Student: A phenylalanine sits on a strand in the middle of this site, ringed by antibody side chains. What are the two molecules?

The target sequence is: MLNEVRFGLRISAEEYLRYYRGQARDALVTATDGRKVRFPAAALRRHVTREGISGFFVLRYDNRGKFHSLEREA

The starting antibody Fv is: VH: QITLKESGPTLVKPTQTLTLTCTVSGFSLSSKLVNWIRQPPGKALEWLGVITPRGSTFYNAAFMSRLTITKDNSKNQVVLTMNNMDPVDTATYYCARLELLSSAYTFDYWGQGTLVTVSS VL: DIQMTQSPSSLSASVGDRVTITCKASQDIRNVVAWYQQKPGKAPKLLIYDASSRYTGVPDRFSGSGYGTDFTFTISSLQPEDIATYFCQQNKIMPFTFGQGTKLEIK

Co-folded model of the target and the binder:
């Protein structure tokens, strides 16, 4: 069974470029329920645009806490 | 012309469940996000939550234990359900469209609001 | 949660005056601020987004500025129809949060 965490992202293109240069392997976000959640920063790549990353996301992970997927809901 | 309109009961007793309906026109719920926002008398607006085109929901943590937002795209309706109402939940309730303007999501259209009073 | 602190809470001014309202965020939100006008008994209307961009159809007497934590909303020459409550809102981080509003009255 997969667990879900929901959050919004608003990352500028400049902020994303700092990740792209290899500054961090993980992204840290605050979920809507207040939890701080860490996931592979590479998962953001498919969601980047020229404007950066802006959207509503669902992170799914297994019972051991292992990353499964990051999907943009809007 | 884009419109949103809230409807439902204006008086609810403590512990009861509130159900409000937002009826939209001039846009599709399959393409736009709709939110519920409330304003207690004399206080700041409070964002309650949003439902996305795909039906995914994102709630304010302060309310998420008793809040449900659903929709019916074919009826142009978004429904707020809030359990266990209390007098402190007395507020004007708005639905509002959230739109990506430039690079930020912003509330571009609001309903007129409906006052819900919670008292015995 | 990000607190949006708005000042003043109320303001009286004359037609033609320059009116300035401020909003302070409890943490850096870059330019991700919107300003709304709400007349009594009416729905809020979007005026400004991204701190300084006017929404479609908004008169150019309304403007906004700021970046980071300090934001300003200005009416360059107050008109009688501008009687309303004005409030800021941050939309960088959920939950979206609002200033408590500034009630503007005409003398």
């Amino acid at each position: 069974m997969l667990n879900e965490v929901r959050f919004g992202l608003r990352i500028s293109a400049e902020e994303y470029l700092r990740y792209y240069r290899g500054q961090a392997r993980d992204a840290l976000v605050t979920a809507t329920d207040g939890r701080k959640v860490r996931f592979p920063a590479a998962a953001l790549r498919r969601h980047v645009t020229r404007e950066g990353i802006s959207g509503f996301f669902v992170l799914r992970y297994d019972n051991r806490g292992k990353f499964h997927s990051l999907e943009r809901e809007a | 012309q884009i419109t949103l309109k809230e409807s439902g009961p204006t008086l609810v007793k403590p512990t009861q469940t509130l159900t409000l309906t937002c009826t939209v026109s001039g846009f599709s719920l399959s393409s736009k996000l709709v939110n519920w926002i409330r304003q207690p008398p004399g206080k700041a607006l409070e964002w309650l939550g949003v439902i996305t085109p795909r039906g995914s929901t994102f709630y304010n943590a302060a309310f998420m234990s008793r809040l449900t937002i659903t929709k019916d795209n074919s009826k142009n309706q978004v429904v707020l359900t809030m359990n266990n109402m209390d007098p402190v939940d007395t507020a004007t309730y708005y639905c509002a469209r959230l739109e990506l303007l430039s690079s930020a999501y912003t509330f571009d259209y609001w309903g007129q609001g409906t006052l819900v009073t919670v008292s015995s | 949660d990000i607190q949006m602190t708005q000042s003043p809470s109320s303001l009286s001014a004359s037609v033609g005056d320059r009116v300035t309202i401020t909003c302070k965020a409890s943490q850096d939100i870059r330019n991700v601020v919107a300003w709304y006008q709400q007349k009594p008994g009416k729905a809020p209307k979007l005026l400004i987004y991204d701190a300084s961009s006017r929404y479609t159809g908004v008169p150019d007497r309304f403007s906004g500025s700021g970046y980071g934590t300090d934001f300003t909303f200005t009416i360059s020459s107050l008109q009688p129809e501008d009687i309303a409550t004005y409030f800021c809102q941050q939309n960088k981080i959920m939950p979206f949060t609002f200033g408590q509003g500034t009630k503007l009255e005409i003398k």

Tutor: The target is a DUF2835 domain-containing protein from Gammaproteobacteria, and both antibody chains surround that residue, Phe56. All structures and binding effects here are computed predictions, not experimental findings. Numbering runs sequentially along each chain. Antibody residues carry VH or VL; all others are the target's.

Student: What do VH Tyr105Phe and VL Arg30Lys do?

Tutor: Predicted affinity rises, and both enter the parent sequence. In CDR-H3, VH Tyr105 touches only Phe56, whereas phenylalanine also reaches Arg10, Ser54 and Gly55. VL Lys30 trades a salt bridge with Glu15 for simple contact but no longer puts positive charge beside Arg10. Either mutation could be responsible.

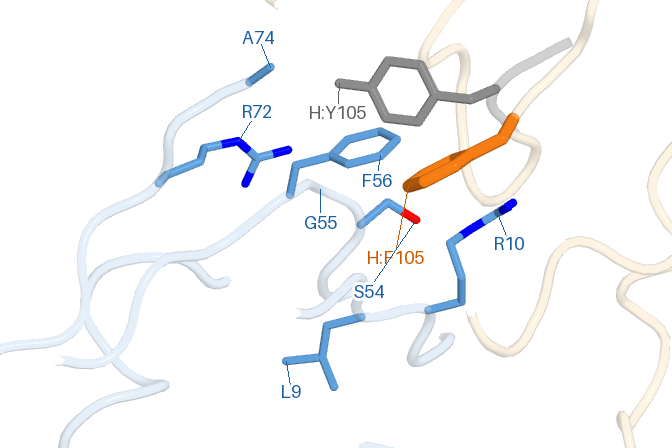
VH Tyr105Phe near Arg10, Ser54, Gly55 and Phe56, with the old side chain gray, the new orange and target residues blue. Dashes in these pictures mark polar contacts in a single prediction; the discussion ignores those that don't recur across predictions.

Student: And VH Arg54Lys with VL Met94Leu?

Tutor: Predicted affinity rises sharply, so both are kept. VH Arg54 only grazes the target, while lysine hydrogen-bonds to the Arg72 backbone, and nearby VH Ser56 gains a bond to Glu73. In CDR-L3, VL Leu94 gives up Phe7 but retains Gly8, Thr32 and Phe56, perhaps fitting them with less flexibility than methionine.

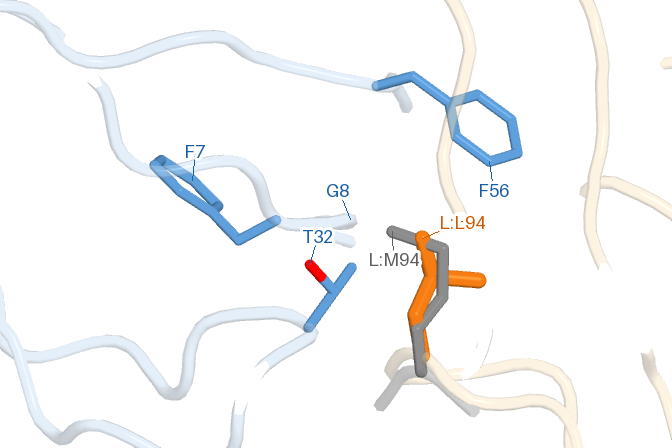
VL Met94Leu beside Phe7, Gly8, Thr32 and Phe56.

Student: What about VH Leu33Tyr with VH Ser56Gly?

Tutor: Predicted affinity falls steeply, and the parent sequence stands. VH Leu33 rests against Phe56 and Ala74, and VH Ser56 bonds to Arg6 and Glu73. This design cannot be placed reliably, so crowding by tyrosine and loss of the serine's bonds are only plausible causes.

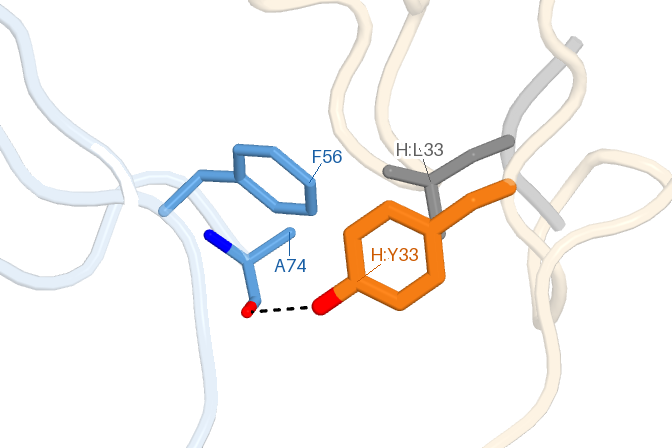
VH Leu33Tyr with Phe56 and Ala74.

Student: How do VH Phe58Tyr and VL Leu94Met fare?

Tutor: There is a large fall in predicted affinity. The tyrosine bonds to Glu73 and the Phe57 backbone, but the antibody shifts, and VH Ser56 and VH Thr57 lose their bonds to Arg6. VL Met94 touches only Phe56. The new hydrogen bonds apparently cannot repay those losses.

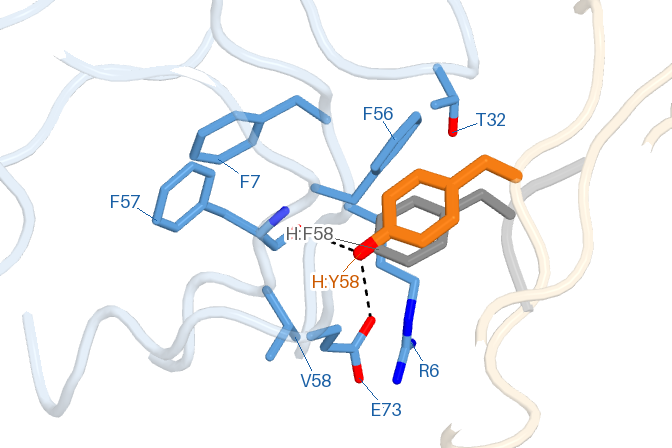
VH Phe58Tyr among Arg6, Phe56, Phe57 and Glu73.

Student: What follows from VH Leu33Trp and VL Lys30Met?

Tutor: Predicted affinity falls greatly, with no dependable arrangement of the complex. The mutations replace side chains touching Phe56, Ala74 and Glu15. Both designs with an aromatic at VH 33 behave this way, suggesting limited room, though neither isolates it.

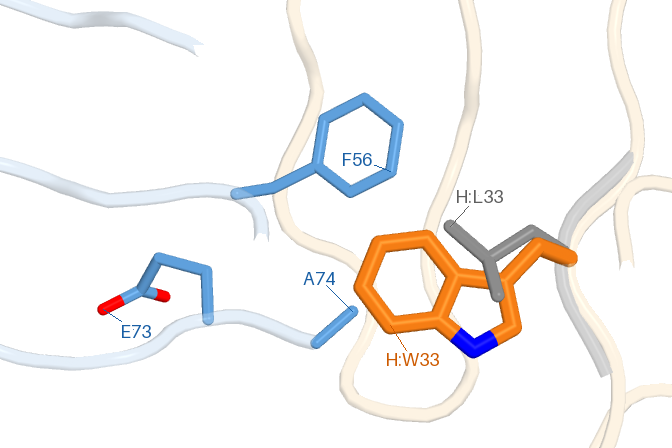
VH Leu33Trp, overlaid on the parent sequence's pose, near Phe56, Glu73 and Ala74.

Student: And VH Ser56Tyr with VH Ser103Gly?

Tutor: Predicted affinity is about unchanged, and neither is kept. Tyrosine replaces hydrogen bonds with packing against Arg6, Val58 and Glu73, while VH Lys54 loses its Arg72 bond. Glycine loses the side-chain bond to Arg10 but adds a backbone bond to Glu51. Gains and losses may cancel.

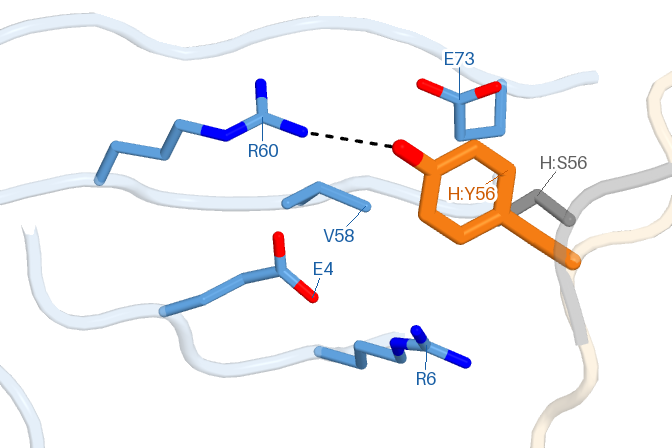
VH Ser56Tyr near Arg6, Val58 and Glu73.

Student: What happens with VH Ser103Leu and VL Phe96Tyr?

Tutor: Predicted affinity rises, making this the parent sequence. Leucine sacrifices serine's side-chain bond but preserves the backbone bonds to Arg10 and Ser54, and lies against Arg10 and the stretch from Glu51 to Ser54. VL Tyr96 nearly loses contact with Phe56, so leucine's added packing seems the likelier contributor, though the two are not separated.

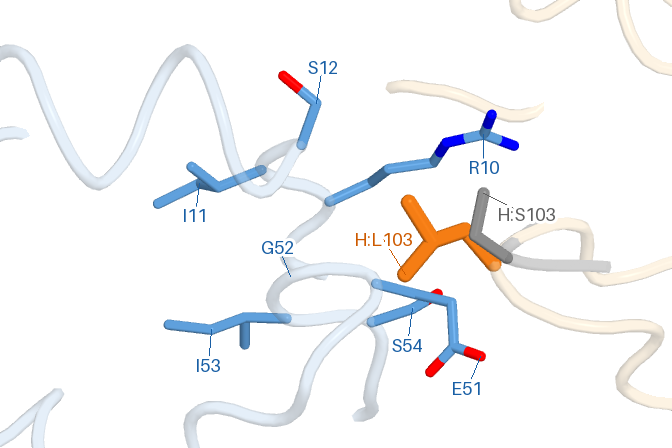
VH Ser103Leu with Arg10, Glu51, Gly52, Ile53 and Ser54.

Student: What about VH Ser102Tyr and VL Leu94Ile?

Tutor: Predicted affinity falls. VH Ser102 only brushes Glu51, and tyrosine finds no lasting partner. VL Ile94 keeps leucine's contacts and adds Phe7, so the contacts do not explain the decline.

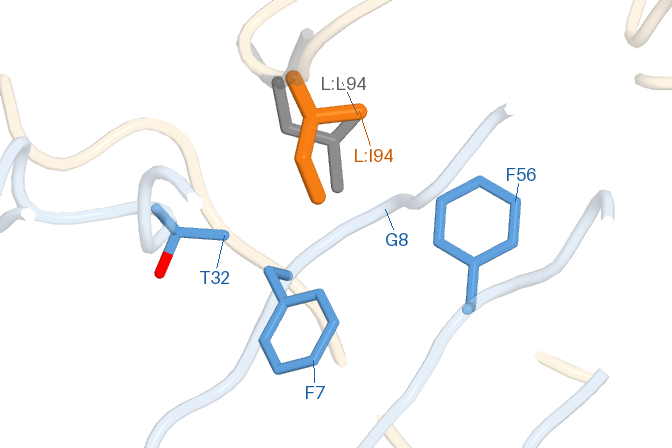
VL Leu94Ile beside Phe7, Gly8, Thr32 and Phe56.

Student: And VH Thr52Ser with VH Leu103Gly?

Tutor: This design's predicted affinity falls sharply. Serine bonds to the Glu73 backbone but loses threonine's packing against Glu73 and Ala74. Glycine makes backbone bonds without leucine's packing, and the salt bridge from VL Asp50 to Arg10 disappears. Smaller side chains probably bury too little surface.

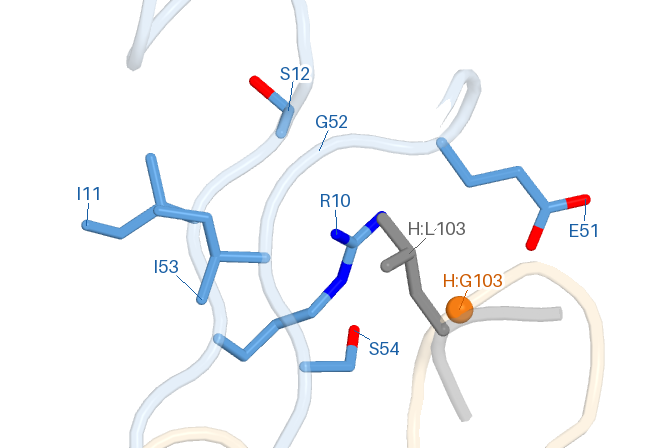
VH Leu103Gly near Arg10 and Glu51 through Ser54.

Student: How about VH Ser102Asp and VH Phe105Ile?

Tutor: They bring a fall in predicted affinity. Aspartate places negative charge beside Glu51, which likely repels it. Isoleucine makes only glancing contacts, whereas the ring covered Ser54, Gly55 and Phe56.

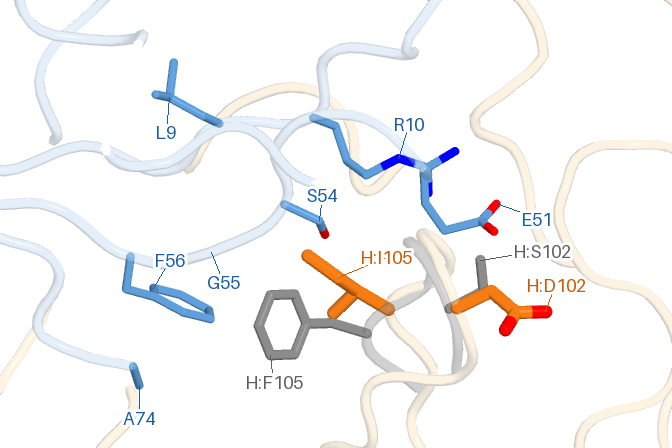
VH Phe105Ile and VH Ser102Asp with Glu51, Ser54, Gly55 and Phe56.

Student: What do VH Phe105Tyr and VL Val32Ala give?

Tutor: Predicted affinity holds roughly level, so the parent sequence stays. Tyrosine leaves Ser54 but bonds to the Ala74 backbone, and alanine still touches Arg10. That arginine loses its bond to the VH Leu103 backbone and gains one to VL Asn31, possibly an even exchange.

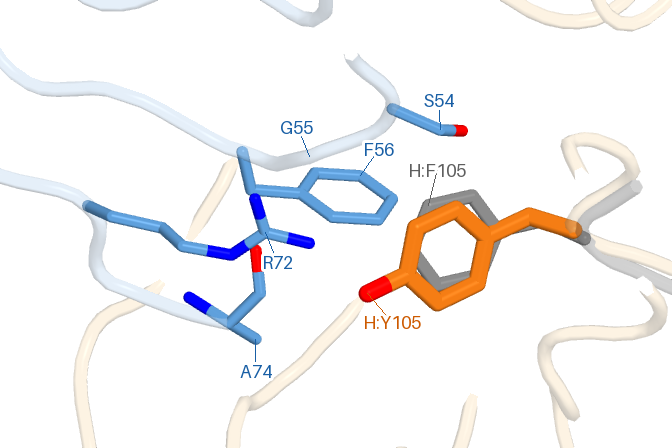
VH Phe105Tyr near Ser54, Gly55, Phe56 and Ala74.

Student: And VH Leu103Ser with VL Asn31Asp?

Tutor: Predicted affinity falls a long way. Serine regains its bond to Arg10, but leucine's packing goes, as does the VL Asp50 salt bridge. VL Asn31 skims Arg10, yet aspartate makes no stable contact, so the added charge seems to offer no compensation.

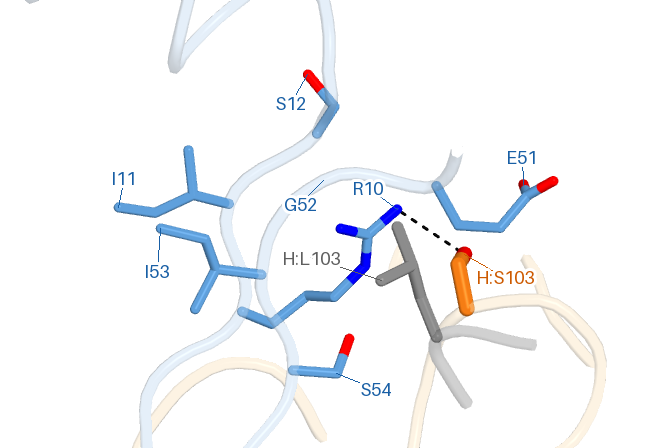
VH Leu103Ser beside Arg10 and Glu51 through Ser54.

Student: What if VH Phe105Tyr accompanies VL Leu94Ile?

Tutor: A steep fall in predicted affinity follows. Tyrosine retains only Phe56, and VH Leu103 stops packing against Gly52, Ile53 and Ser54. Isoleucine again adds Phe7. Since this tyrosine is tolerated alongside VL Ala32, the isoleucine or the combination may be responsible.

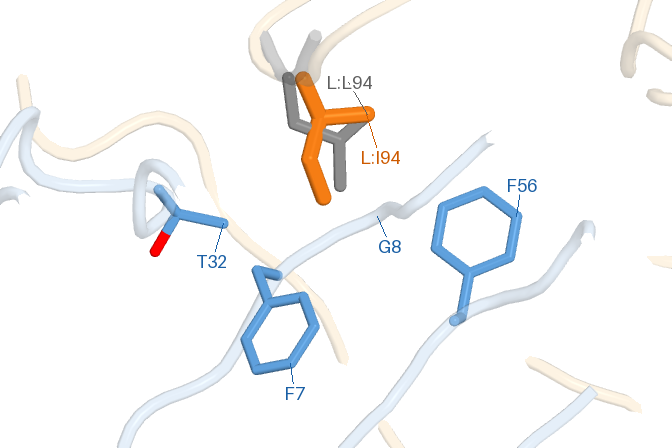
VL Leu94Ile among Phe7, Gly8, Thr32 and Phe56.

Student: And VH Phe105Tyr with VL Leu94Pro?

Tutor: Predicted affinity again falls heavily. Proline loses Thr32, and tyrosine exchanges Ser54 and Gly55 for Ala74. VH Leu103 loses Gly52 and Ile53, and VH Ser56 its Glu73 bond, suggesting a disturbance across the interface despite new contacts elsewhere with Thr32.

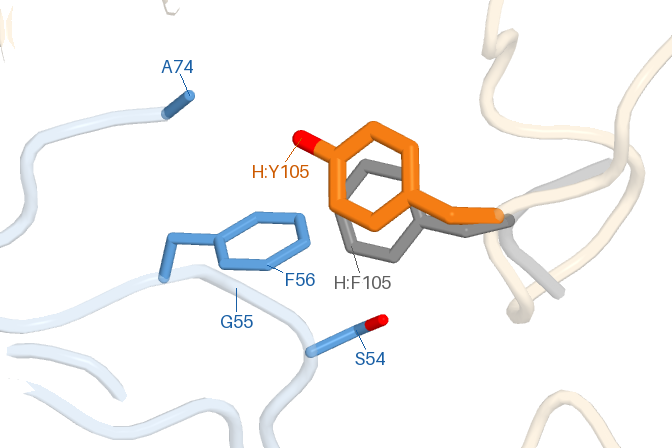
VH Phe105Tyr with Ser54, Gly55, Phe56 and Ala74.

Student: What about VH Leu103Lys and VL Asn31Asp?

Tutor: Predicted affinity falls. Lysine keeps the backbone bonds but packs only against Arg10, probably a poor neighbor for another positive charge. VL Asp31 again finds no steady partner, and the VL Asp50 salt bridge is lost.

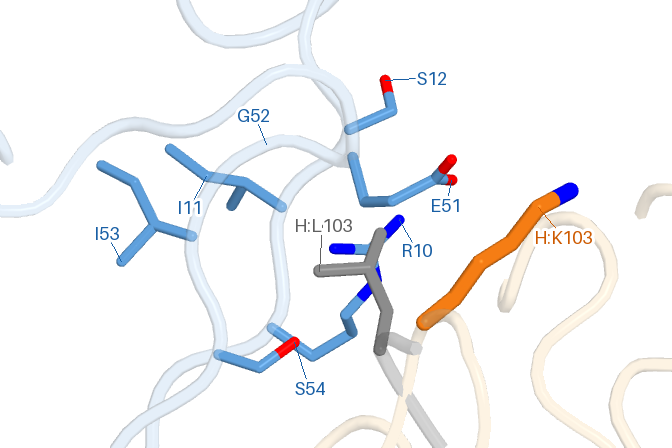
VH Leu103Lys near Arg10 and Glu51 through Ser54.

Student: Which design comes out best overall?

Tutor: The one carrying VH Arg54Lys, VH Ser103Leu, VH Tyr105Phe, VL Arg30Lys, VL Met94Leu and VL Phe96Tyr. Its predicted affinity is far above the start's, and its interface is modelled with confidence.

Its sequence is: VH: QITLKESGPTLVKPTQTLTLTCTVSGFSLSSKLVNWIRQPPGKALEWLGVITPKGSTFYNAAFMSRLTITKDNSKNQVVLTMNNMDPVDTATYYCARLELLSLAFTFDYWGQGTLVTVSS VL: DIQMTQSPSSLSASVGDRVTITCKASQDIKNVVAWYQQKPGKAPKLLIYDASSRYTGVPDRFSGSGYGTDFTFTISSLQPEDIATYFCQQNKILPYTFGQGTKLEIK

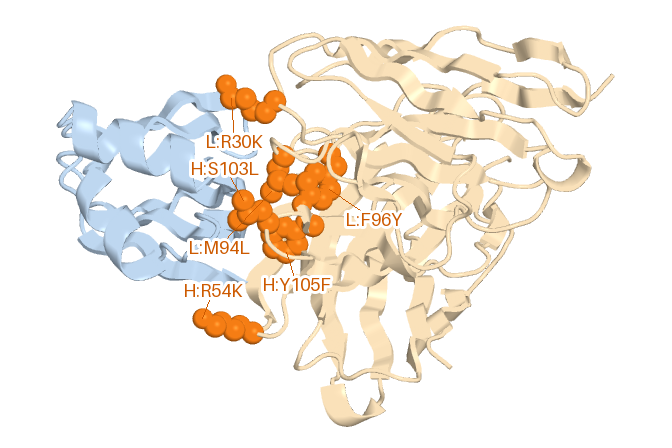
The final complex, with the target pale blue, the antibody pale orange and mutated side chains as orange spheres.

Student: So what does this target want from a binder?

Tutor: The mutations come in pairs, so individual preferences are inferred. The predictions favor a snug hydrophobic collar around Phe56: leucines at VH 33, VH 98 and VL 94, valine at VH 50, and phenylalanines at VH 58 and VH 105, where the latter sometimes tolerates tyrosine.

On one flank, they favor leucine at VH 103, combining backbone bonds to Arg10 and Ser54 with packing along Glu51 to Ser54, while VL Asp50 pairs with Arg10. On the other, they favor VH Thr52 against Glu73 and Ala74, with VH Lys54, VH Ser56 and VH Thr57 supplying hydrogen bonds to Arg72, Glu73 and Arg6.

They disfavor large aromatics at VH 33, tyrosine at VH 58, replacing leucine at VL 94, small or positive side chains at VH 103, losing the ring at VH 105, and negative charge beside Glu51.